# Side-chain preferences at a nanobody interface with a bacterial DUF4280 protein

The target is a bacterial DUF4280 domain-containing protein, or possibly one domain of it: MPQKITEKAVLQCDKGTIETQLTVTSQNFFYIENKAIATERDKEPNINIQPLGLCKLKPFSGGYRPCMPAPLLWKQTAEKDELNGHKILLDTSFCPCATGGTIKVVDKGHKESHELE

The starting binder is a 121-residue nanobody: QVQLVESGGGLVQAGGSLRLSCAASGYTSGILQMGWFRQAPGKEREGVAAMNFDNGRLLYADSVKGRFTISRDKGKNTVYLQMDSLKPEDTATYYCAALARDSGGVIPIHWGQGTQVTVSS

Co-folded model of the target and the binder:
Amino acid sequence: MPQKITEKAVLQCDKGTIETQLTVTSQNFFYIENKAIATERDKEPNINIQPLGLCKLKPFSGGYRPCMPAPLLWKQTAEKDELNGHKILLDTSFCPCATGGTIKVVDKGHKESHELE
Amino acid sequence: QVQLVESGGGLVQAGGSLRLSCAASGYTSGILQMGWFRQAPGKEREGVAAMNFDNGRLLYADSVKGRFTISRDKGKNTVYLQMDSLKPEDTATYYCAALARDSGGVIPIHWGQGTQVTVSS
């Protein structure tokens, strides 16, 4: 089952060279493990999504130019769950980048606990 | 399945008070947080107040701080929203919400049906 992601979820671009952590700014009312739940609005470059190292679609003189994130829209968000009118992000969600890469979630940012039953 | 039932809405004059209630029933042992959201016609639903059941932390929208108070019955899964010094801008449908773990390890958000609050000038 897809899981909600939070602040500090780990992101990876298939054209990037490093991972980065998601920063959540879209809402501050609901939390998992004291980390805010992410929504589809958490897509602003250099605010929610930091550079993922170098961009393999931008070759330059024996290397690559830096990632300049250009996130479009998050896809495969929650069908029903929303906060502040925005759909919740899941560990299966992804965000295409205008440069041509795809940003995906590789860690949800929390260890959801089932022991609280 | 968590079920949420709001009550206490109504029509009130500006400057007046209302107290909303939200009773949670069904599988309530997995509730992590409860809160209040509101939606005015033509606007997006926005958060108003929330309570973390684990540590008791309270959160308020800036627009309601000092006027609204979220609270909880001890030992029960009923939360309240005391709304004082009401303004016409507070007119909205108020929804109770719960973030609750289910038996499958998913943490869905549960919503009540909403209760109307109308503040006349």
């Amino acid at each position: 089952m897809p899981q909600k992601i939070t602040e500090k979820a780990v992101l990876q671009c298939d054209k990037g060279t490093i991972e980065t952590q998601l920063t959540v700014t879209s809402q501050n009312f609901f939390y998992i493990e004291n980390k805010a739940i992410a929504t589809e609005r958490d897509k602003e470059p250099n605010i929610n999504i930091q550079p993922l190292g170098l961009c393999k679609l931008k070759p330059f003189s024996g290397g690559y130019r830096p990632c300049m994130p250009a996130p479009l829209l998050w896809k495969q968000t929650a069908e029903k769950d929303e906060l502040n009118g925005h759909k919740i992000l899941l560990d299966t969600s992804f965000c295409p980048c205008a440069t041509g890469g795809t940003i995906k979630v590789v860690d949800k940012g929390h260890k959801e606990s089932h022991e609280l039953e | 399945q968590v079920q949420l039932v709001e009550s206490g809405g109504g029509l009130v004059q500006a400057g007046g008070s209302l107290r909303l209630s939200c009773a949670a029933s069904g599988y309530t042992s997995g509730i992590l947080q409860m809160g209040w959201f509101r939606q005015a016609p033509g606007k997006e639903r926005e958060g108003v107040a929330a309570m973390n059941f684990d540590n008791g932390r309270l959160l308020y929208a800036d627009s309601v701080k000092g006027r609204f108070t979220i609270s909880r019955d001890k030992g029960k899964n009923t939360v309240y929203l005391q709304m004082d010094s009401l303004k016409p801008e507070d007119t909205a449908t108020y929804y109770c919400a719960a973030l609750a773990r289910d038996s499958g390890g998913v943490i869905p958000i549960h919503w009540g049906q909403g209760t109307q609050v109308t503040v006349s000038s």

The site consists of target loops: the N-terminus through Lys4, the stretch from Asn28 to Ile37, the segment from Lys80 to Ile88, and the tail from Glu112 to Leu116. The nanobody meets them with its three complementarity-determining regions (CDRs) and part of its framework. Both chains are numbered sequentially, without an antibody numbering scheme.

All structures and effects described here are computed, and none has been checked by experiment. Each round makes replacements in the nanobody and compares the result with the baseline, the best design up to that point.

## The CDR3 backbone and the aromatic loop

Round 1 makes the replacement Ile109Pro in CDR3. The isoleucine packs against target Lys4, Phe30, Asp81, Leu83 and Ile88, and its backbone hydrogen-bonds to Asp81. Computed binding goes down sharply, and no reliable complex emerges. Proline lacks an amide hydrogen and restricts the backbone, so it probably disturbs both the bond and the packing.

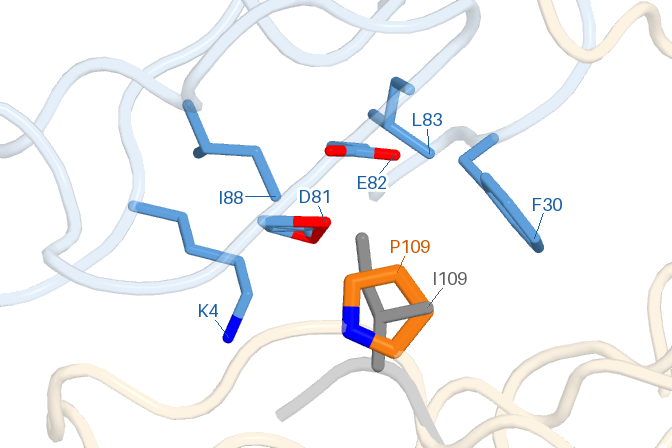
Ile109Pro near target Phe30, Asp81, Leu83 and Ile88, with the old side chain gray, the new one orange and target residues blue. Here and below, any dashes link polar atoms that lie close in one sampled model; the discussion ignores those that don't recur across predictions.

Round 2 combines Leu32Phe and Gln33Ser in CDR1 with Asp54Ile in CDR2. Of the old residues, only Gln33 engages the target steadily, packing on Phe30 and hydrogen-bonding to the backbone of Phe29 and Tyr31. The set is expected to enhance affinity and becomes the baseline. Phe32 reaches target Glu112, Ser33 keeps the Phe30 contact, and Ile54 has no lasting partner. A larger surface at 32 and less bulk at 33 may improve the fit, but their contributions cannot be separated.

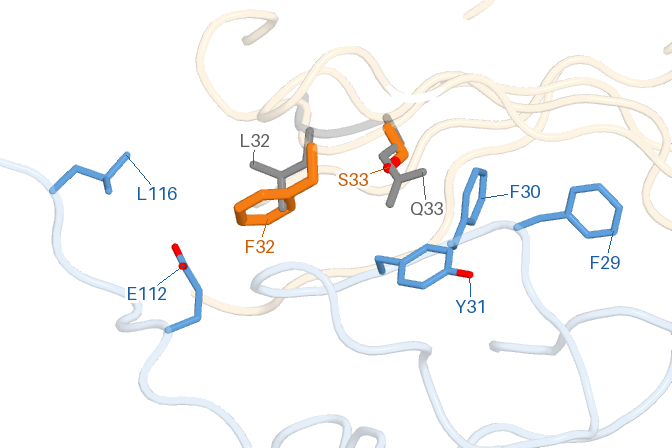
Gln33Ser and Leu32Phe beside target Phe29, Phe30, Tyr31 and Glu112.

## CDR2 and the CDR3 contacts with Lys4 and Asp81

Round 3 introduces Phe53Ser at a CDR2 position with no persistent target contact. The replacement is predicted to be strongly deleterious, leaving the binder without a dependable placement. The interface contacts do not explain this.

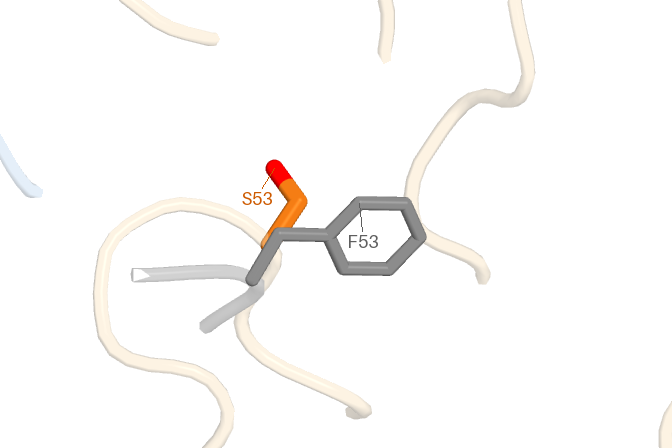
Phe53Ser, with no target residue near enough to be drawn.

Round 4 brings together Asn55Ile, Leu59Glu, Ala98Leu and Gly105His. In CDR2, Asn55 hydrogen-bonds to target Asn34 and Leu59 rests on Phe29 and Tyr31. In CDR3, Ala98 grazes target Phe30 and the Gly105 backbone bonds to His114. The variant comes out far behind in the prediction, with no convincing binding mode. A charge against aromatic rings, a lost hydrogen bond or added bulk could each be responsible.

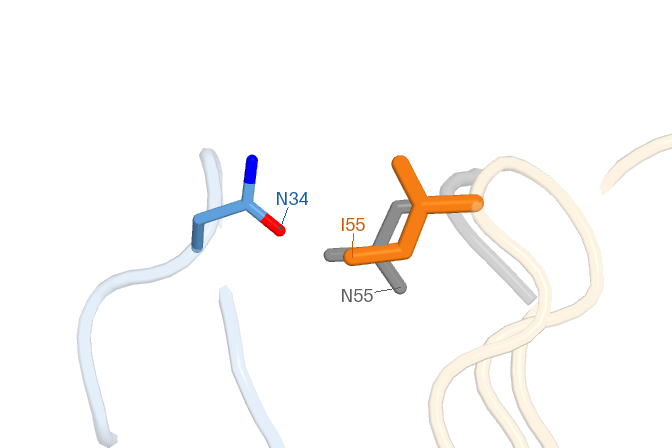
Asn55Ile near target Asn34, with the variant superimposed on the earlier design's pose.

Round 5 tests Pro108Arg in CDR3, where the proline only brushes target Lys4 and Asp81. The change is computed to be favorable and is carried forward. Arg108 forms a salt bridge with Asp81, while binder Val106 and Trp111 gain packing on target His114 and Leu83, respectively. The ion pair, perhaps helped by a freer backbone, appears to outweigh the nearby positive charge of Lys4.

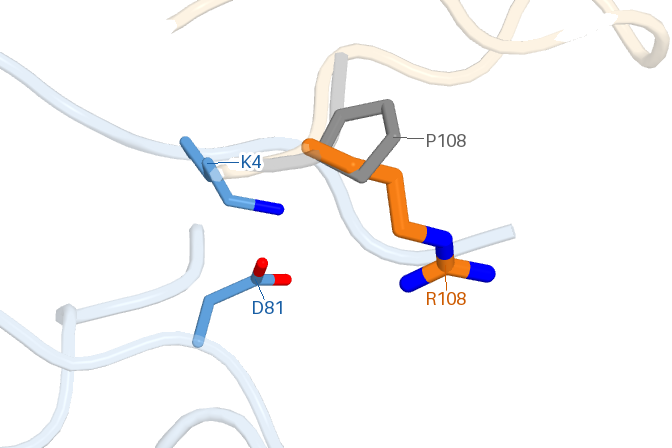
Pro108Arg beside target Lys4 and Asp81.

Round 6 makes Asn55His, Leu59His and Val106Asn. The old residues respectively bond to target Asn34, pack on Phe29 and Tyr31, and pack on Met1 and His114. The combination is predicted to be neutral, so the baseline stands. His55 lies against Asn34, His59 keeps Tyr31 and bonds to the Asn28 backbone, and Asn106 packs on His114 and forms a main-chain hydrogen bond with it. The new interactions plausibly offset those given up.

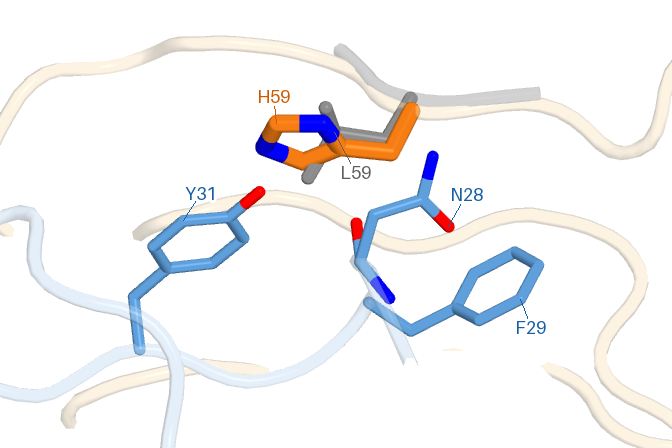
Leu59His near target Asn28, Phe29 and Tyr31.

Round 7 joins Ala50Phe in CDR2 with Ala98Met and Arg108Asp. Ala50 sits against target Phe29 and Phe30, Ala98 skims Phe30, and Arg108 pairs with Asp81. The set is expected to reduce affinity greatly. Asp108 now pairs with Lys4 but faces the like charge of Asp81, and Met98 has no stable contact. Phe50 still meets both rings, yet binder Ser33, Leu59 and Leu99 lose packing on the same loop. Crowding and charge repulsion are both possible causes.

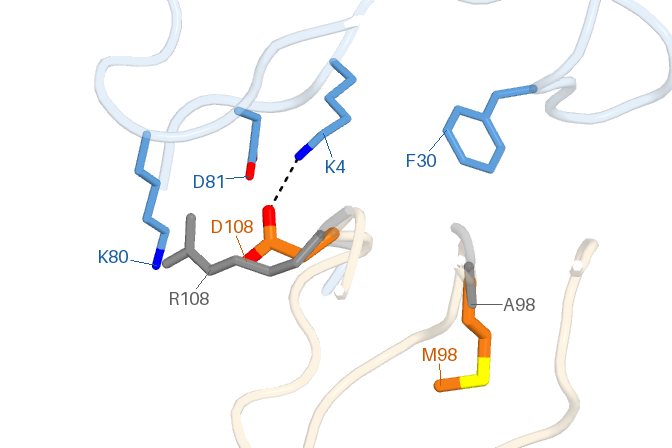
Arg108Asp and Ala98Met with target Lys4, Phe30, Lys80 and Asp81.

Round 8 repeats Phe53Ser, now in the baseline containing Arg108, where Phe53 still has no regular target partner. Computed binding is essentially unchanged, and the replacement is not kept. Ser53 likewise stays out of contact. The contrast with round 3 may reflect a better-anchored complex or variability in the prediction, so the ring cannot be called essential.

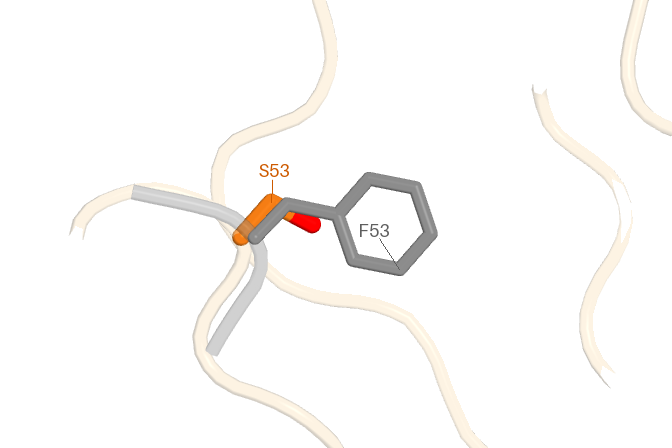
Phe53Ser, with no target residue within drawing range.

## CDR3 and the target's termini

Round 9 combines Asn52Thr in CDR2 with Arg101Lys, Gly104Thr and Val106Asp in CDR3. Asn52 lightly touches target Tyr31 and Asn34, while Arg101 forms salt bridges with Glu112 and Glu115 and bonds to the Ser113 backbone. Gly104 has no steady partner, and Val106 packs on target Met1 and His114. The variant comes out ahead in the prediction, and all four replacements enter the baseline.

Asp106 keeps Met1 and adds a salt bridge to target Lys4. Lys101 retains Glu112 and Ser113, Thr52 packs on Tyr31, and Thr104 brushes Met1 and the tail. Binder Arg57 also engages Tyr31 and takes over the Asn34 hydrogen bond from Asn55. Charge pairing with Lys4 is a plausible contributor, though it is not isolated.

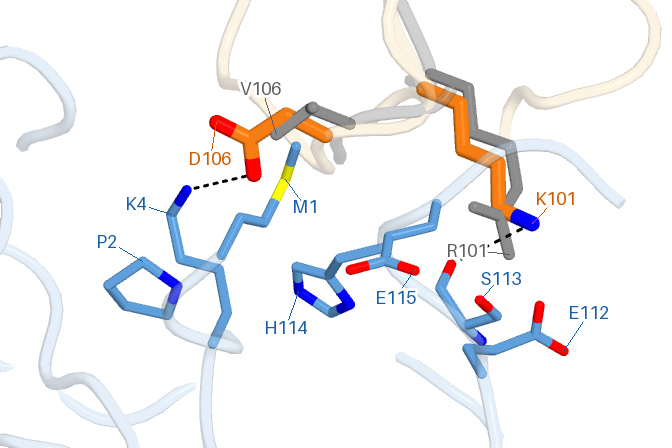
Arg101Lys and Val106Asp among target Met1, Lys4, Glu112, Ser113 and Glu115.

Round 10 shortens a CDR3 side chain with Ile107Ala. The isoleucine packs on target Ile32 and His114, and its backbone bonds to Lys4. The replacement is computed to be unfavorable. Alanine preserves the hydrogen bond but loses the packing, which suggests that the nonpolar side chain matters in its own right.

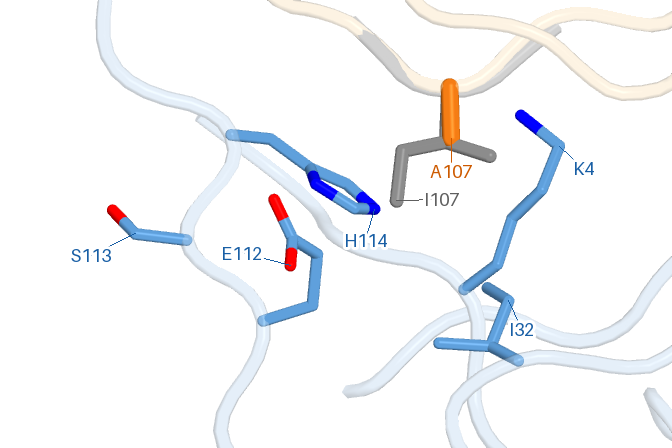
Ile107Ala near target Lys4, Ile32 and His114.

Round 11 makes Ser103Thr, where the CDR3 serine has only a glancing contact with target Leu116. The prediction shows no appreciable difference, and serine stays. Threonine touches Leu116 just as lightly, so its extra methyl group seems to find little to pack against.

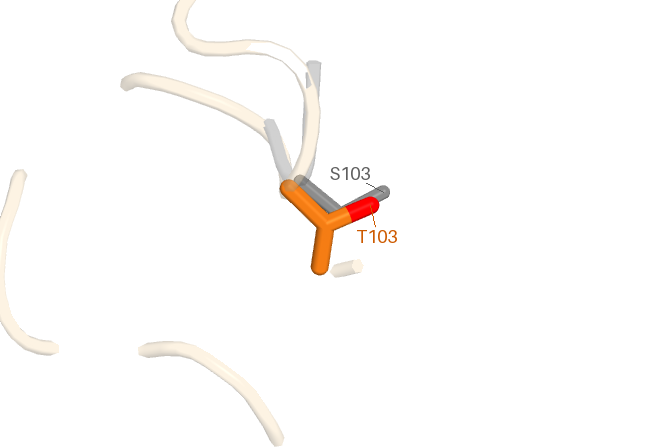
Ser103Thr, with no target residue close enough to appear.

## CDR1 and CDR3 between the aromatic loop and the tail

Round 12 introduces Ser33Gln, Thr104Ser and Asp106Lys. Ser33 now both packs on target Phe30 and bonds to the Tyr31 backbone. Thr104 grazes Met1 and the tail, and Asp106 contacts Met1 and pairs with Lys4. Computed binding goes down steeply. Lys106 gives up both contacts and merely brushes target Pro2, and Ser104 falls out of contact. Gln33 regains its bond to the Phe29 backbone, but binder Ala50 and Thr52 lose packing on that loop. Charge reversal near Lys4 and crowding at 33 may both contribute.

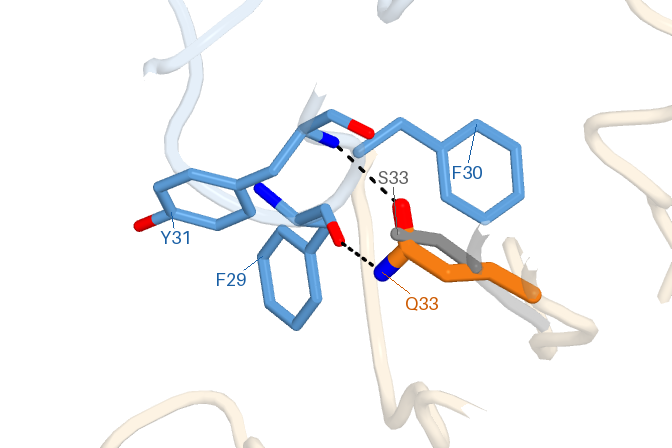
Ser33Gln beside target Phe29, Phe30 and Tyr31.

Round 13 combines Phe32His, Ser33Gln, Gly105Ile and Ile107Asp. Phe32 rests on target Glu112, Ser33 meets Phe30 and Tyr31, Gly105 skims the tail, and Ile107 packs on Ile32 and His114. Together they are predicted to be highly deleterious. His32 and Gln33 hydrogen-bond to the aromatic loop's backbone, but Ile105 finds no partner and binder Leu99 loses target Ile32 and Ile37. Asp107 keeps its backbone bond to Lys4, sheds its packing and lies near the negative Asp81. The added hydrogen bonds apparently cannot make up for these losses.

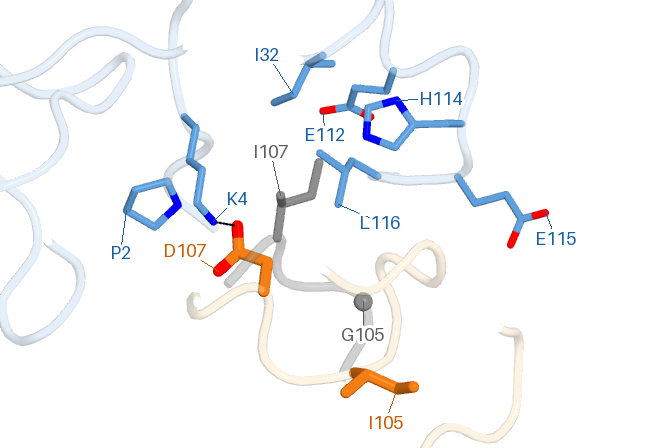
Ile107Asp and Gly105Ile near target Lys4, Ile32, Glu112 and His114.

Round 14 tests Ile107Thr alone, again at the side chain lying against target Ile32 and His114. It is expected to reduce affinity. The backbone bond to Lys4 survives, but the packing disappears, as does the salt bridge from binder Asp106 to Lys4. Threonine shares isoleucine's branching, so the position seems to need greater length and nonpolar surface.

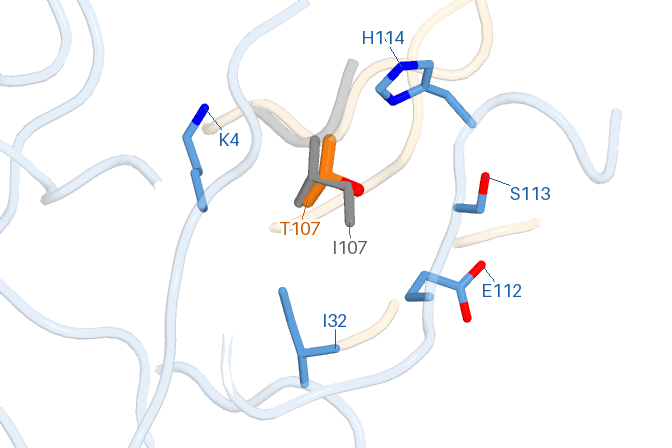
Ile107Thr with target Lys4, Ile32 and His114.

Round 15 makes Ser29Asp and Phe32Gln in CDR1, along with Thr104Ser and Asp106Val. Ser29 has no lasting contact, Phe32 packs on target Glu112, Thr104 grazes both termini, and Asp106 meets Met1 and Lys4. The prediction places this variant far behind. Val106 keeps Met1 without the salt bridge, Gln32 scarcely reaches Glu112, and neither Asp29 nor Ser104 engages the target. As in round 12, positions 104 and 106 change together, so the loss cannot be assigned to the ion pair alone.

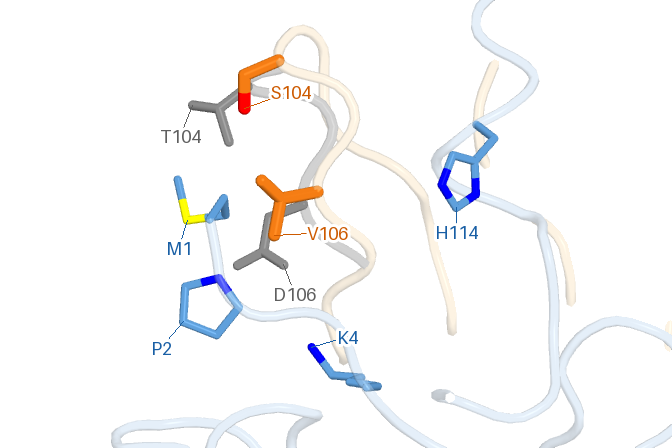
Asp106Val and Thr104Ser near target Met1, Pro2, Lys4 and His114.

## The surface facing Phe29 and Phe30

Round 16 makes the single replacement Ala50Tyr, where the alanine's methyl group contacts target Phe29 and Phe30. It is computed to be strongly unfavorable. Tyr50 touches both rings and bonds to the Phe29 backbone, but binder Phe32, Ser33 and Thr52 lose their packing on Glu112, Phe30 and Tyr31, respectively. Despite some gains in the framework, the ring probably wedges neighboring residues away from the target, consistent with Phe50 in round 7.

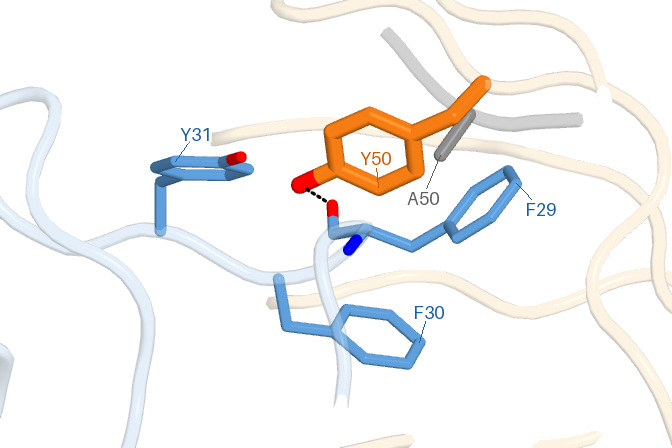
Ala50Tyr against target Phe29, Phe30 and Tyr31.

Round 17 combines Ser33Pro, Ala50Ser, Asn55Phe and Leu99Phe. Ser33 and Ala50 lie against the target's aromatic loop, Asn55 brushes Asn34, and Leu99 in CDR3 packs on Phe30, Ile32 and Ile37. Computed binding falls drastically, and the complex cannot be modelled with confidence. Three replacements border Phe30, so altered shape or polarity there is a reasonable suspect.

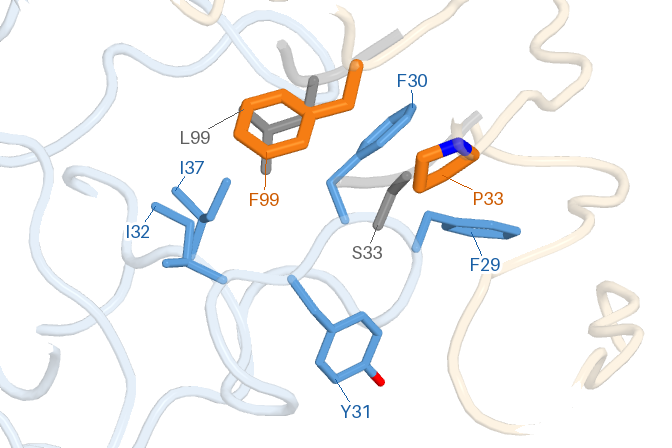
Leu99Phe and Ser33Pro around target Phe30, Tyr31, Ile32 and Ile37.

Round 18 introduces Gly35Trp in CDR1 with Asn55Gln and Leu99Tyr. Gly35 only just reaches target Phe30, Asn55 grazes Asn34, and Leu99 contacts Phe30, Ile32 and Ile37. The set is expected to reduce affinity severely and yields no trustworthy pose. Two large rings may overfill the space around Phe30, although neither is tested alone.

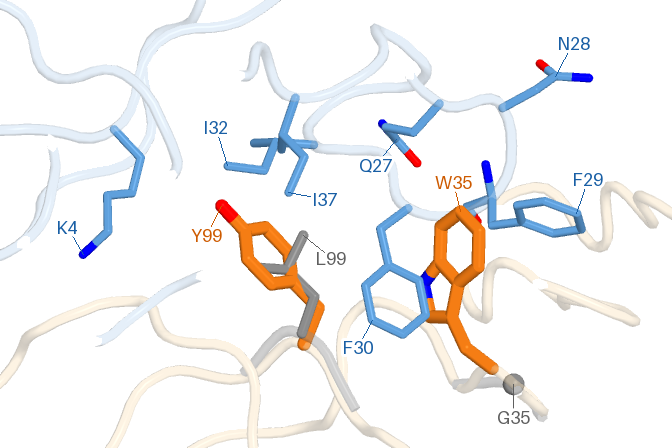
Leu99Tyr and Gly35Trp near target Phe30, Ile32 and Ile37, with the variant overlaid on the earlier design's pose.

## The resulting interface

The best design is that of round 9, carrying Leu32Phe, Gln33Ser, Asn52Thr, Asp54Ile, Arg101Lys, Gly104Thr, Val106Asp and Pro108Arg. It is predicted to bind far better than the starting nanobody, with a confidently modelled interface.

Its sequence is: QVQLVESGGGLVQAGGSLRLSCAASGYTSGIFSMGWFRQAPGKEREGVAAMTFINGRLLYADSVKGRFTISRDKGKNTVYLQMDSLKPEDTATYYCAALAKDSTGDIRIHWGQGTQVTVSS

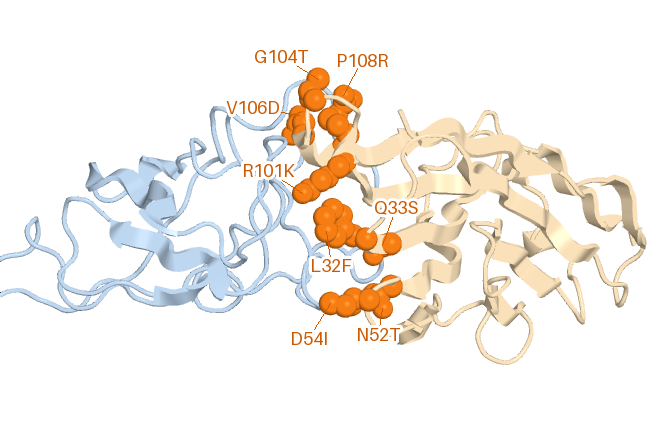
The whole final complex, with the target pale blue, the binder pale orange and side chains that differ from the start as orange spheres.

The predictions favor a close, largely nonpolar fit around target Phe29, Phe30 and Tyr31. Small binder residues at 33, 35 and 50 leave room for these rings, while Phe37, Leu59, Ala97 and Leu99 pack around them. In CDR3, the models prefer a large aliphatic side chain at 107 against target Ile32 and His114, and isoleucine at 109, with its backbone bond to Asp81.

Around this core, they favor complementary charges: binder Arg108 for target Asp81, Asp106 for Lys4, and a basic residue at 101 for Glu112. Of these, only Arg108 is supported by a single replacement.

The clearest changes to avoid are proline at 109, tyrosine at 50, and smaller or polar residues at 107. Combined replacements also argue, less directly, against rings at 35 or 99 and charge reversal at 106 or 108. On this target, a new hydrogen bond is not predicted to compensate for disrupted packing around the aromatic loop.